Tuning a minibinder against an XRE family transcriptional regulator

This site posed a problem of mixed chemistry: a binder had to cover exposed leucines while satisfying the acidic, basic and hydroxyl groups crowded around them. The target was an XRE family transcriptional regulator from Gammaproteobacteria, possibly one domain of it, and the binder had 92 residues. All structures and binding effects here were computed estimates, which only experiments could confirm.

Target: MIRFRLKELIVEKEFREQRKITLLEIAEKTGVNRSSLSKMQNPANRHSTTTQAIDSLCRYFRCQVGDLMVYIDDDQIELFNERDDE

Starting binder: SNNHLLEALLAGLSERELRRLFGELTRRLARRDPEMARKIQQMDEESEPAYDYKDMAKDVQVEGEKAEDPEVRRLMREIAAVVRQIAIRLAQ

A model of the two together, with the target as the first chain:
């Protein structure tokens, strides 16, 4: 499955810039819908997106596609079961 | 401490009552900051499952902390609390 590293990129940018970053800001600056950004943060959604959205996010975070998204082998998903309730 | 009292009062409300309160708070916000009120209303229209509302509540809290108008800060804190309770109801 494809996992987006959006949370990690947000945390890195917050640390680097010493401020909180909202999904609202990302949506306004990238044109990617806020609900789509929220869905990307939950791998169980298997969220579908466009290359235009990936392009805009990479420009905003100043990263490569491989920094934004990773392929995880389906048999390894249970080893990295995330609880993003916090 | 006002946040604890507010959340205790909200815990007894139904989702319908919470959504009504959300509407009232956003109308009051619109009198002070109409652009932010529009953004919050759009976020509600776009949100569906509990995690969308949980993320919305975080955004509203952070954006409210930036506001210079004390009344806008208070209203946005209250809206964030209401949205958090809506997320809880949707997760049940």
């Amino acid at each position: 499955m494809i996992r987006f590293r959006l949370k990690e990129l947000i945390v890195e940018k917050e640390f680097r810039e010493q401020r909180k970053i909202t999904l609202l800001e990302i949506a306004e600056k990238t044109g990617v819908n806020r609900s789509s950004l929220s869905k990307m943060q939950n791998p169980a959604n298997r969220h579908s997106t466009t290359t235009q959205a990936i392009d805009s996010l990479c420009r905003y975070f100043r990263c490569q596609v491989g920094d934004l998204m990773v392929y995880i082998d389906d048999d390894q998903i249970e080893l990295f079961n995330e609880r993003d309730d916090e | 401490s006002n946040n604890h009292l507010l959340e205790a009062l909200l815990a007894g409300l139904s989702e319908r009552e919470l959504r009504r309160l959300f509407g009232e708070l956003t109308r009051r916000l619109a009198r002070r900051d109409p652009e932010m009120a529009r953004k919050i209303q759009q976020m509600d229209e776009e949100s569906e499952p509990a995690y969308d509302y949980k993320d919305m509540a975080k955004d509203v809290q952070v954006e409210g902390e930036k506001a210079e108008d004390p009344e806008v800060r208070r209203l946005m804190r209250e809206i964030a609390a209401v949205v958090r309770q809506i997320a809880i109801r949707l997760a049940q």

The binder initially met the target mainly through its third and fourth helices. Each mutant carried one edit to the current lead, beginning with the starting binder, and was compared with that lead.

Mutant 1. Asp33Glu lengthened an acidic side chain in a binder loop that had no steady contact with the target. The variant showed reduced predicted binding and was dropped. It could not be placed reliably on the target, and the contacts offered no explanation.

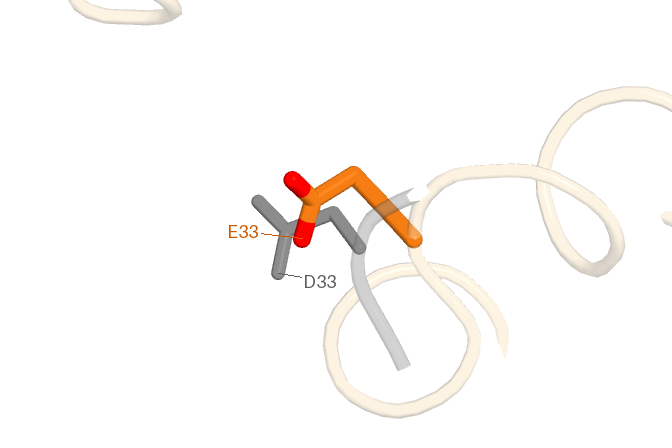
Asp33Glu, with no target residue near enough to draw; close-ups show the old side chain in gray, the new in orange and target residues in blue. The close-ups each come from a single predicted structure, whose polar contacts are dashed; the text counts only contacts that most of the models share.

Mutant 2. Pro49Asp replaced a binder loop proline that made no lasting target contact. This edit was a predicted improvement for binding and gave the new lead. Asp49 also stayed clear of the target, while binder Tyr51 lost its contacts with target Ser38, Lys39 and Asn45. Removing proline may have let the loop relax, but the contacts did not account for the gain.

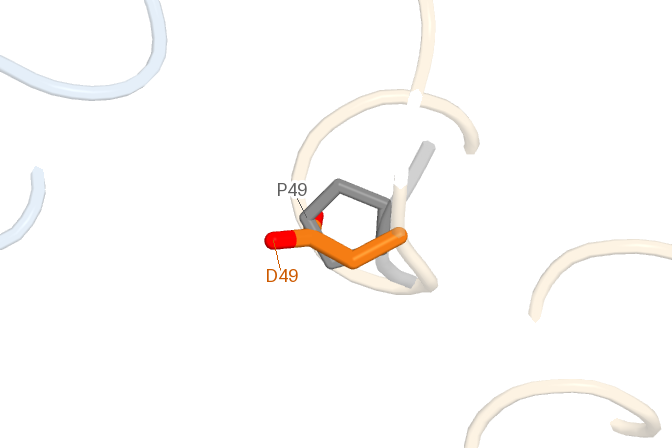
Pro49Asp, with no target residue close enough to show.

Mutant 3. Ala67Met enlarged another binder loop residue lacking a steady target partner. Binding was expected to be on par with the current lead's, and the edit was not kept. Methionine found no partner either, so its extra hydrophobic surface apparently went unused.

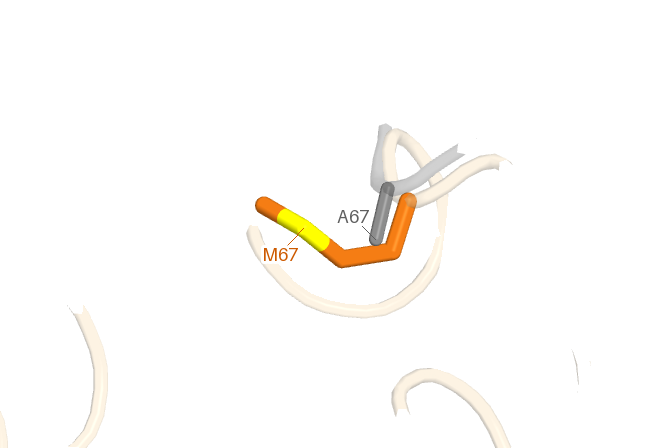
Ala67Met, with no target residue in drawing range.

Mutant 4. Ser47Asn altered a binder loop serine that hydrogen-bonded to target Arg34. The variant showed sharply reduced predicted binding and was discarded. No dependable binding arrangement emerged. The larger amide may have suited the loop poorly, even though it too can form hydrogen bonds.

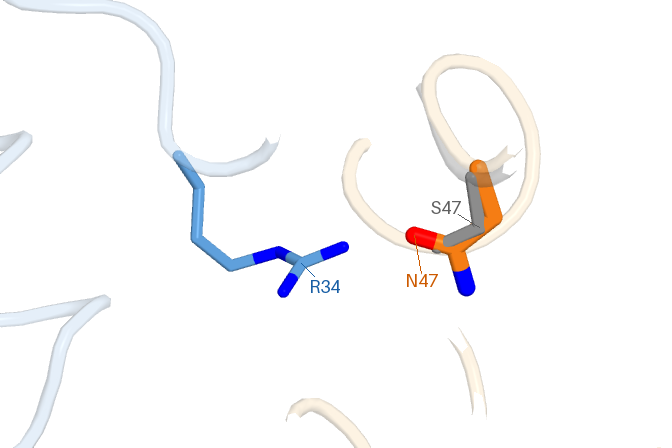
Ser47Asn beside target Arg34, with the variant overlaid on the earlier design's pose.

Mutant 5. Asp59Asn neutralized a residue in the binder's fourth helix that lay against target Thr22 and Leu23 and hydrogen-bonded to the backbone of Leu23 and Leu24. The edit was a major predicted setback and was rejected. The mutant's placement was uncertain. Backbone NH groups exposed at the start of a helix welcome a carboxylate, and a neutral amide probably served them less well.

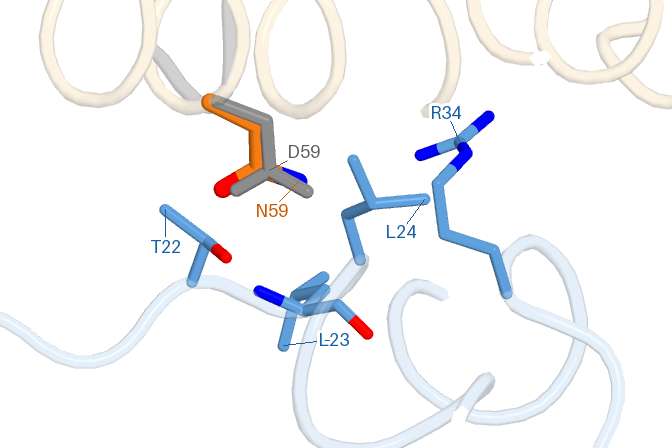
Asp59Asn overlaid on the earlier design's pose, with target Thr22, Leu23, Leu24 and Arg34.

Mutant 6. Glu45Arg reversed a charge in the binder's third helix, at a position without steady target contact. Binding was expected to be stronger than the current lead's, and this mutant took over. Arg45 itself engaged nothing on the target, but target Arg34 changed partners: it lost binder Ser47 and gained a salt bridge with Asp59 and a backbone hydrogen bond with Asp55. The benefit was plausibly indirect, arising from this rearrangement.

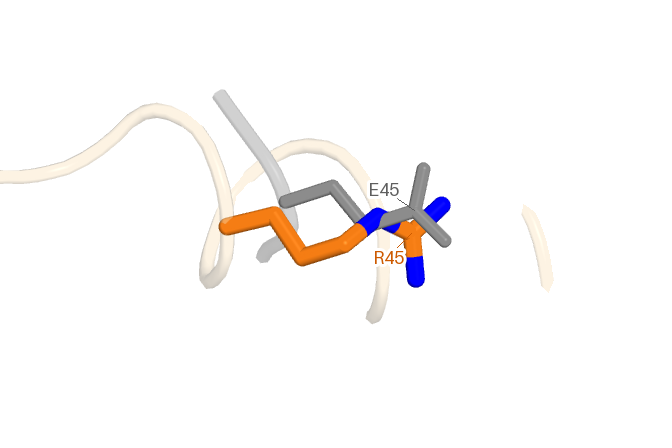
Glu45Arg, with no target residue near enough to appear.

Mutant 7. Lys66Arg changed a residue in the binder's fourth helix that only grazed target Lys20. The variant showed essentially unchanged predicted binding, so the lead stood. Arginine formed a salt bridge with target Glu25 and a hydrogen bond to the Lys20 backbone, but also approached target Arg19. Repulsion there may have offset the new bonds.

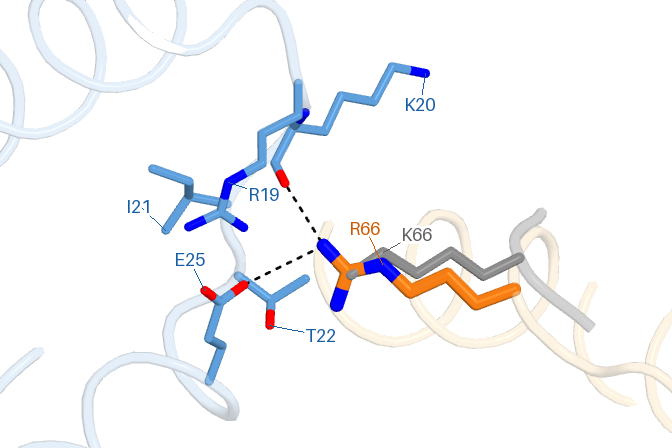
Lys66Arg with target Arg19, Lys20, Ile21, Thr22 and Glu25.

Mutant 8. Asp59Val put a hydrophobic side chain in place of the binder aspartate, which now paired with target Arg34 as well as the Leu23 and Leu24 backbone. This was a severe predicted setback and was not adopted. The complex had no trustworthy arrangement, presumably because valine could supply neither the hydrogen bonds nor the charge.

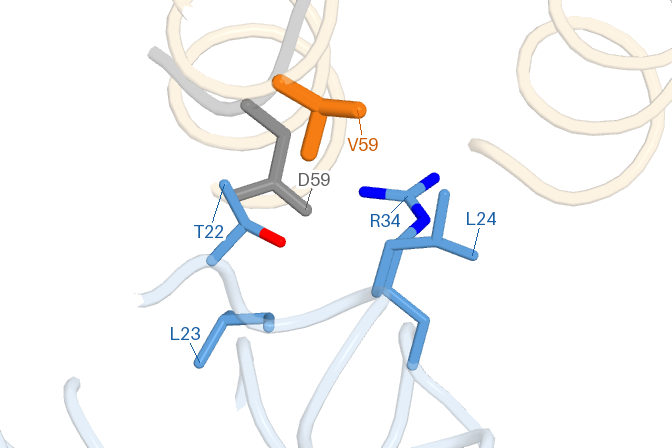
Asp59Val with target Thr22, Leu23, Leu24 and Arg34.

Mutant 9. Lys58Arg exchanged one base for another in the binder's fourth helix, where the lysine had no steady target contact. Binding was expected to exceed the current lead's, and the edit was carried forward. Arg58 made a salt bridge with target Glu14 and a hydrogen bond to the Ile21 backbone. Its longer reach and several hydrogen-bond donors likely let it hold both at once.

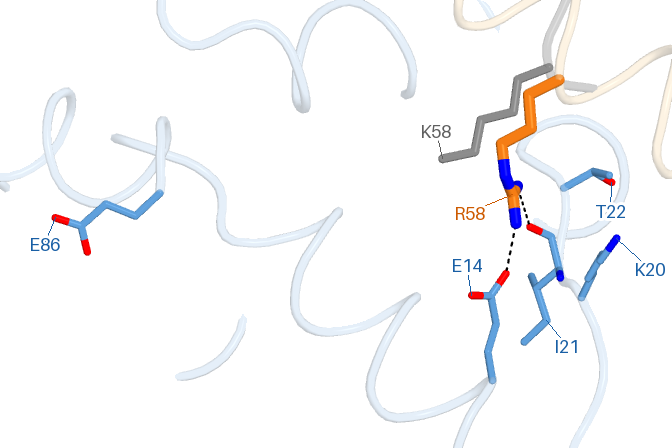
Lys58Arg with target Glu14, Lys20, Ile21, Thr22 and Glu86.

Mutant 10. Lys66Arg was tried on the updated lead, in which the binder lysine just brushed target Glu25. Predicted binding was about the same, and the edit was left out. The bonds to target Glu25 and the Lys20 backbone reappeared, as did the closeness to Arg19, suggesting the same trade-off.

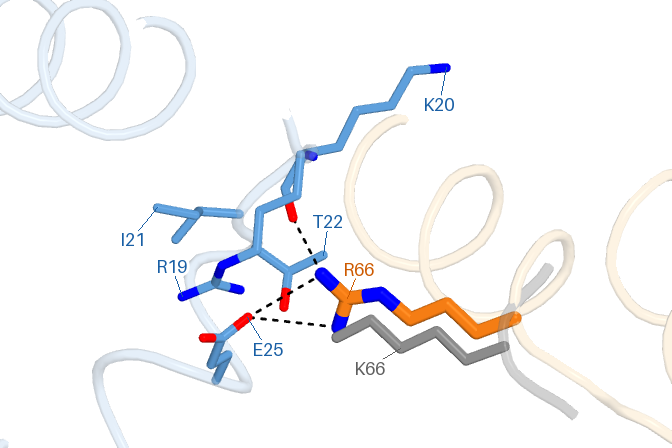
Lys66Arg in the updated lead, with target Arg19, Lys20, Ile21, Thr22 and Glu25.

Mutant 11. Lys54Ala trimmed a residue in the binder's fourth helix that had no persistent target contact. The change was predicted to be neutral and was not retained. Alanine made no contact either, so the lysine had probably contributed little.

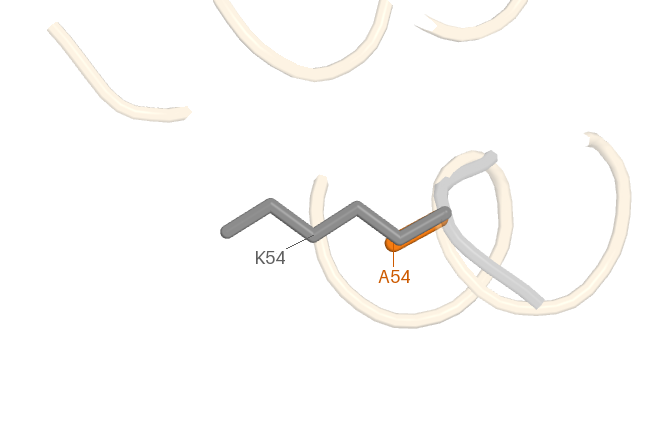
Lys54Ala, with no target residue close enough to draw.

Mutant 12. Val62Gln made a polar residue of the valine in the binder's fourth helix that rested against target Lys20 and Thr22. Binding was expected to be far weaker than the current lead's, and the mutant was abandoned. Glutamine kept only the Thr22 contact. Binder Arg58 lost both its bonds, Glu65 lost its salt bridge with target Lys20, and Lys66 neared target Arg19. The compact valine had probably seated this stretch so that its neighbors could pair.

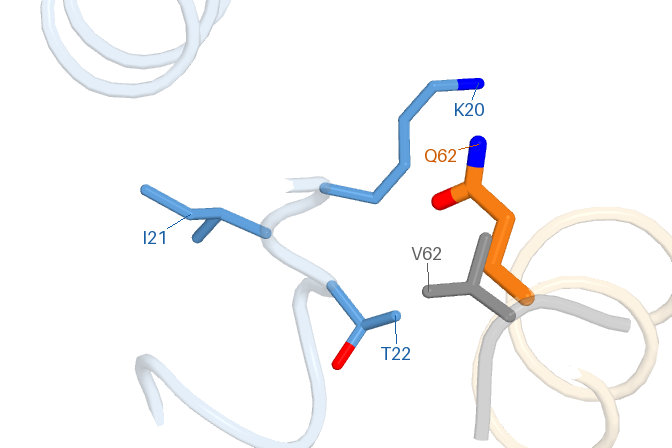
Val62Gln with target Lys20, Ile21 and Thr22.

Mutant 13. Asp59Glu added one carbon to the binder acid that held target Arg34 and the Leu23 and Leu24 backbone. The variant showed greatly reduced predicted binding and was rejected. Its position on the target was again unreliable. Together with the asparagine and valine results, this suggested that the site required both negative charge and aspartate's short reach.

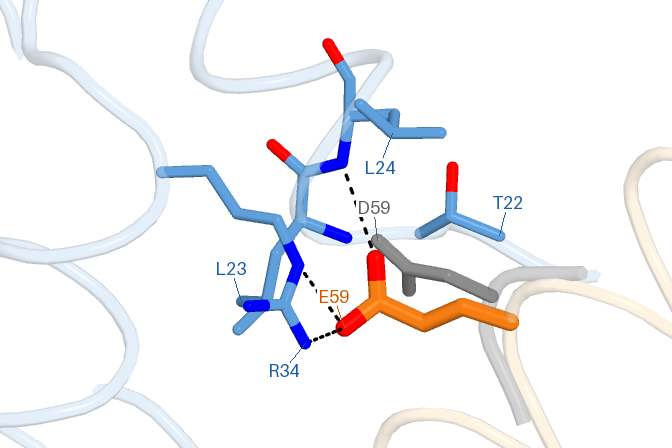
Asp59Glu with target Thr22, Leu23, Leu24 and Arg34.

Mutant 14. Lys39Glu reversed a charge in the binder's third helix, where the lysine leaned on target Leu24 and formed a salt bridge with Glu28. The edit was predicted to be neutral and was not kept. Glutamate lost the bridge and scarcely reached Leu24, while binder Asp49 gained a hydrogen bond to target Asn42. Either that bond compensated, or the original bridge was worth little.

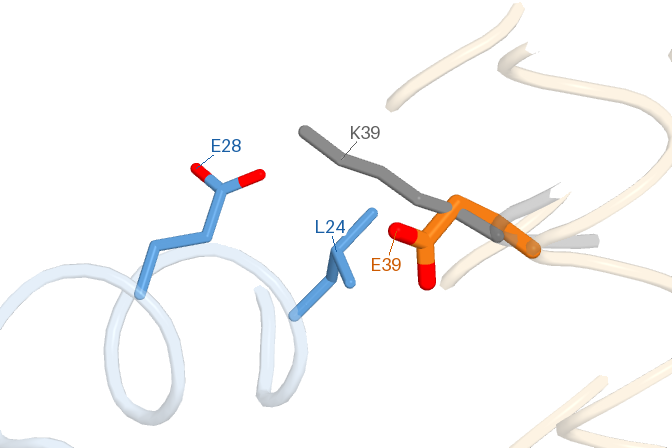
Lys39Glu with target Leu24 and Glu28.

Mutant 15. Val62Glu placed an acid where the binder valine nestled against target Lys20 and Thr22. Binding was expected to fall far below the current lead's, which was retained. Glutamate touched Lys20 without forming a salt bridge, the Thr22 contact vanished, and binder Glu65 lost its own bridge to Lys20. As with glutamine, a long polar side chain seemed a poor substitute for close nonpolar packing.

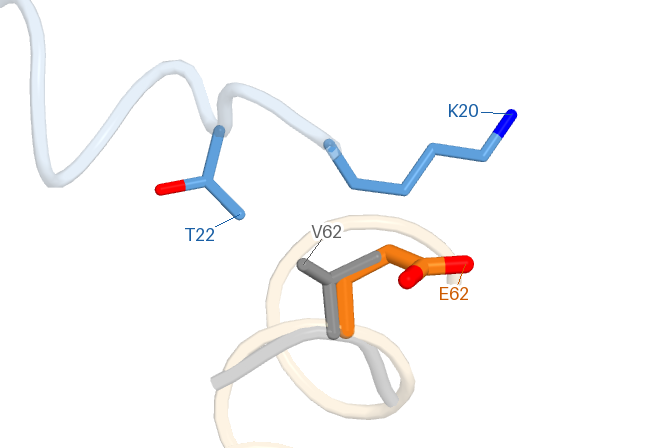
Val62Glu with target Lys20 and Thr22.

Mutant 16. Met56Arg added a positive charge to the binder's fourth helix, where methionine lightly touched target Arg34. The variant showed much weaker predicted binding and was discarded. The two arginines lay close together, and their repulsion probably outweighed a new salt bridge from binder Asp52 to Arg34.

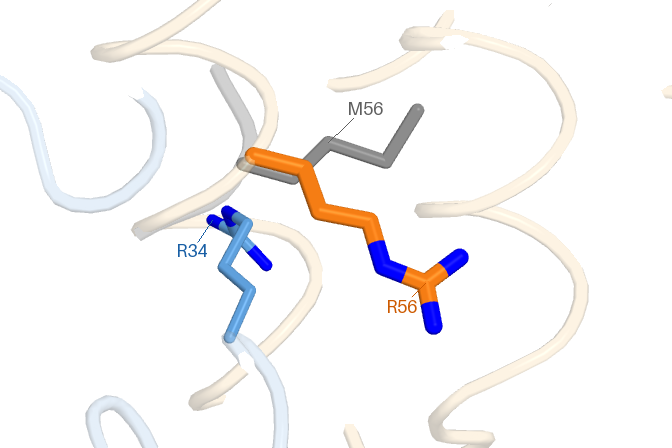
Met56Arg beside target Arg34.

Mutant 17. Lys66Ser shortened the binder lysine that skimmed target Glu25. The edit was predicted to be neutral and was passed over. Serine made no steady contact. With lysine, arginine and serine faring alike, this position appeared to matter little.

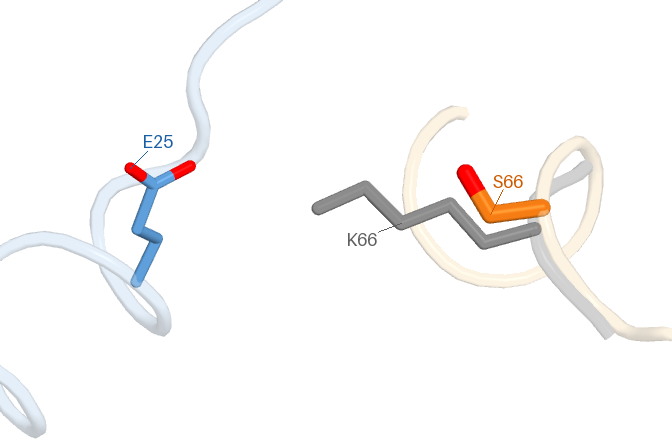
Lys66Ser with target Glu25.

The best design was mutant 9, combining Pro49Asp, Glu45Arg and Lys58Arg. It was predicted to bind far better than the starting binder, with a confidently modelled interface.

Final binder: SNNHLLEALLAGLSERELRRLFGELTRRLARRDPEMARKIQQMDRESEDAYDYKDMARDVQVEGEKAEDPEVRRLMREIAAVVRQIAIRLAQ

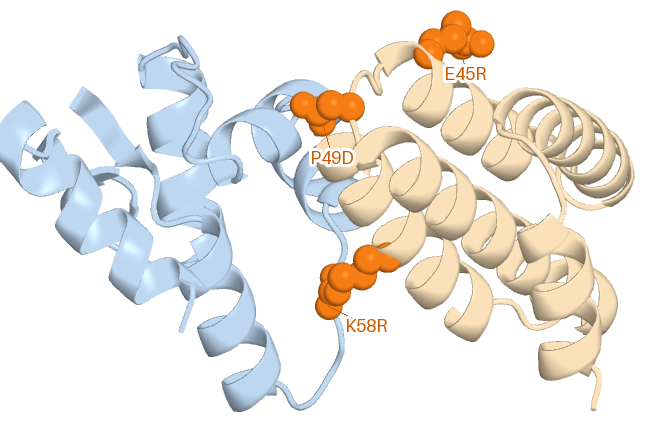
The final complex, with the target in pale blue, the binder in pale orange and side chains that differ from the start as orange spheres.

For this target, the predictions favored an interface centered on the binder's fourth helix. Position 59 needed aspartate, facing the target's Leu23 and Leu24 backbone and Arg34. Position 62 favored compact, nonpolar valine against target Lys20 and Thr22, and position 58 favored arginine, reaching Glu14 and the Ile21 backbone. Binder Met43, Asp55, Glu63 and Glu65 added contacts but were never varied. Away from direct contact, Arg45 and Asp49 were preferred, whereas positions 39, 54, 66 and 67 tolerated the edits tried. The predictions argued against neutralizing or lengthening Asp59, long polar side chains at 62, a positive charge at 56 beside target Arg34, and the loop edits Asp33Glu and Ser47Asn.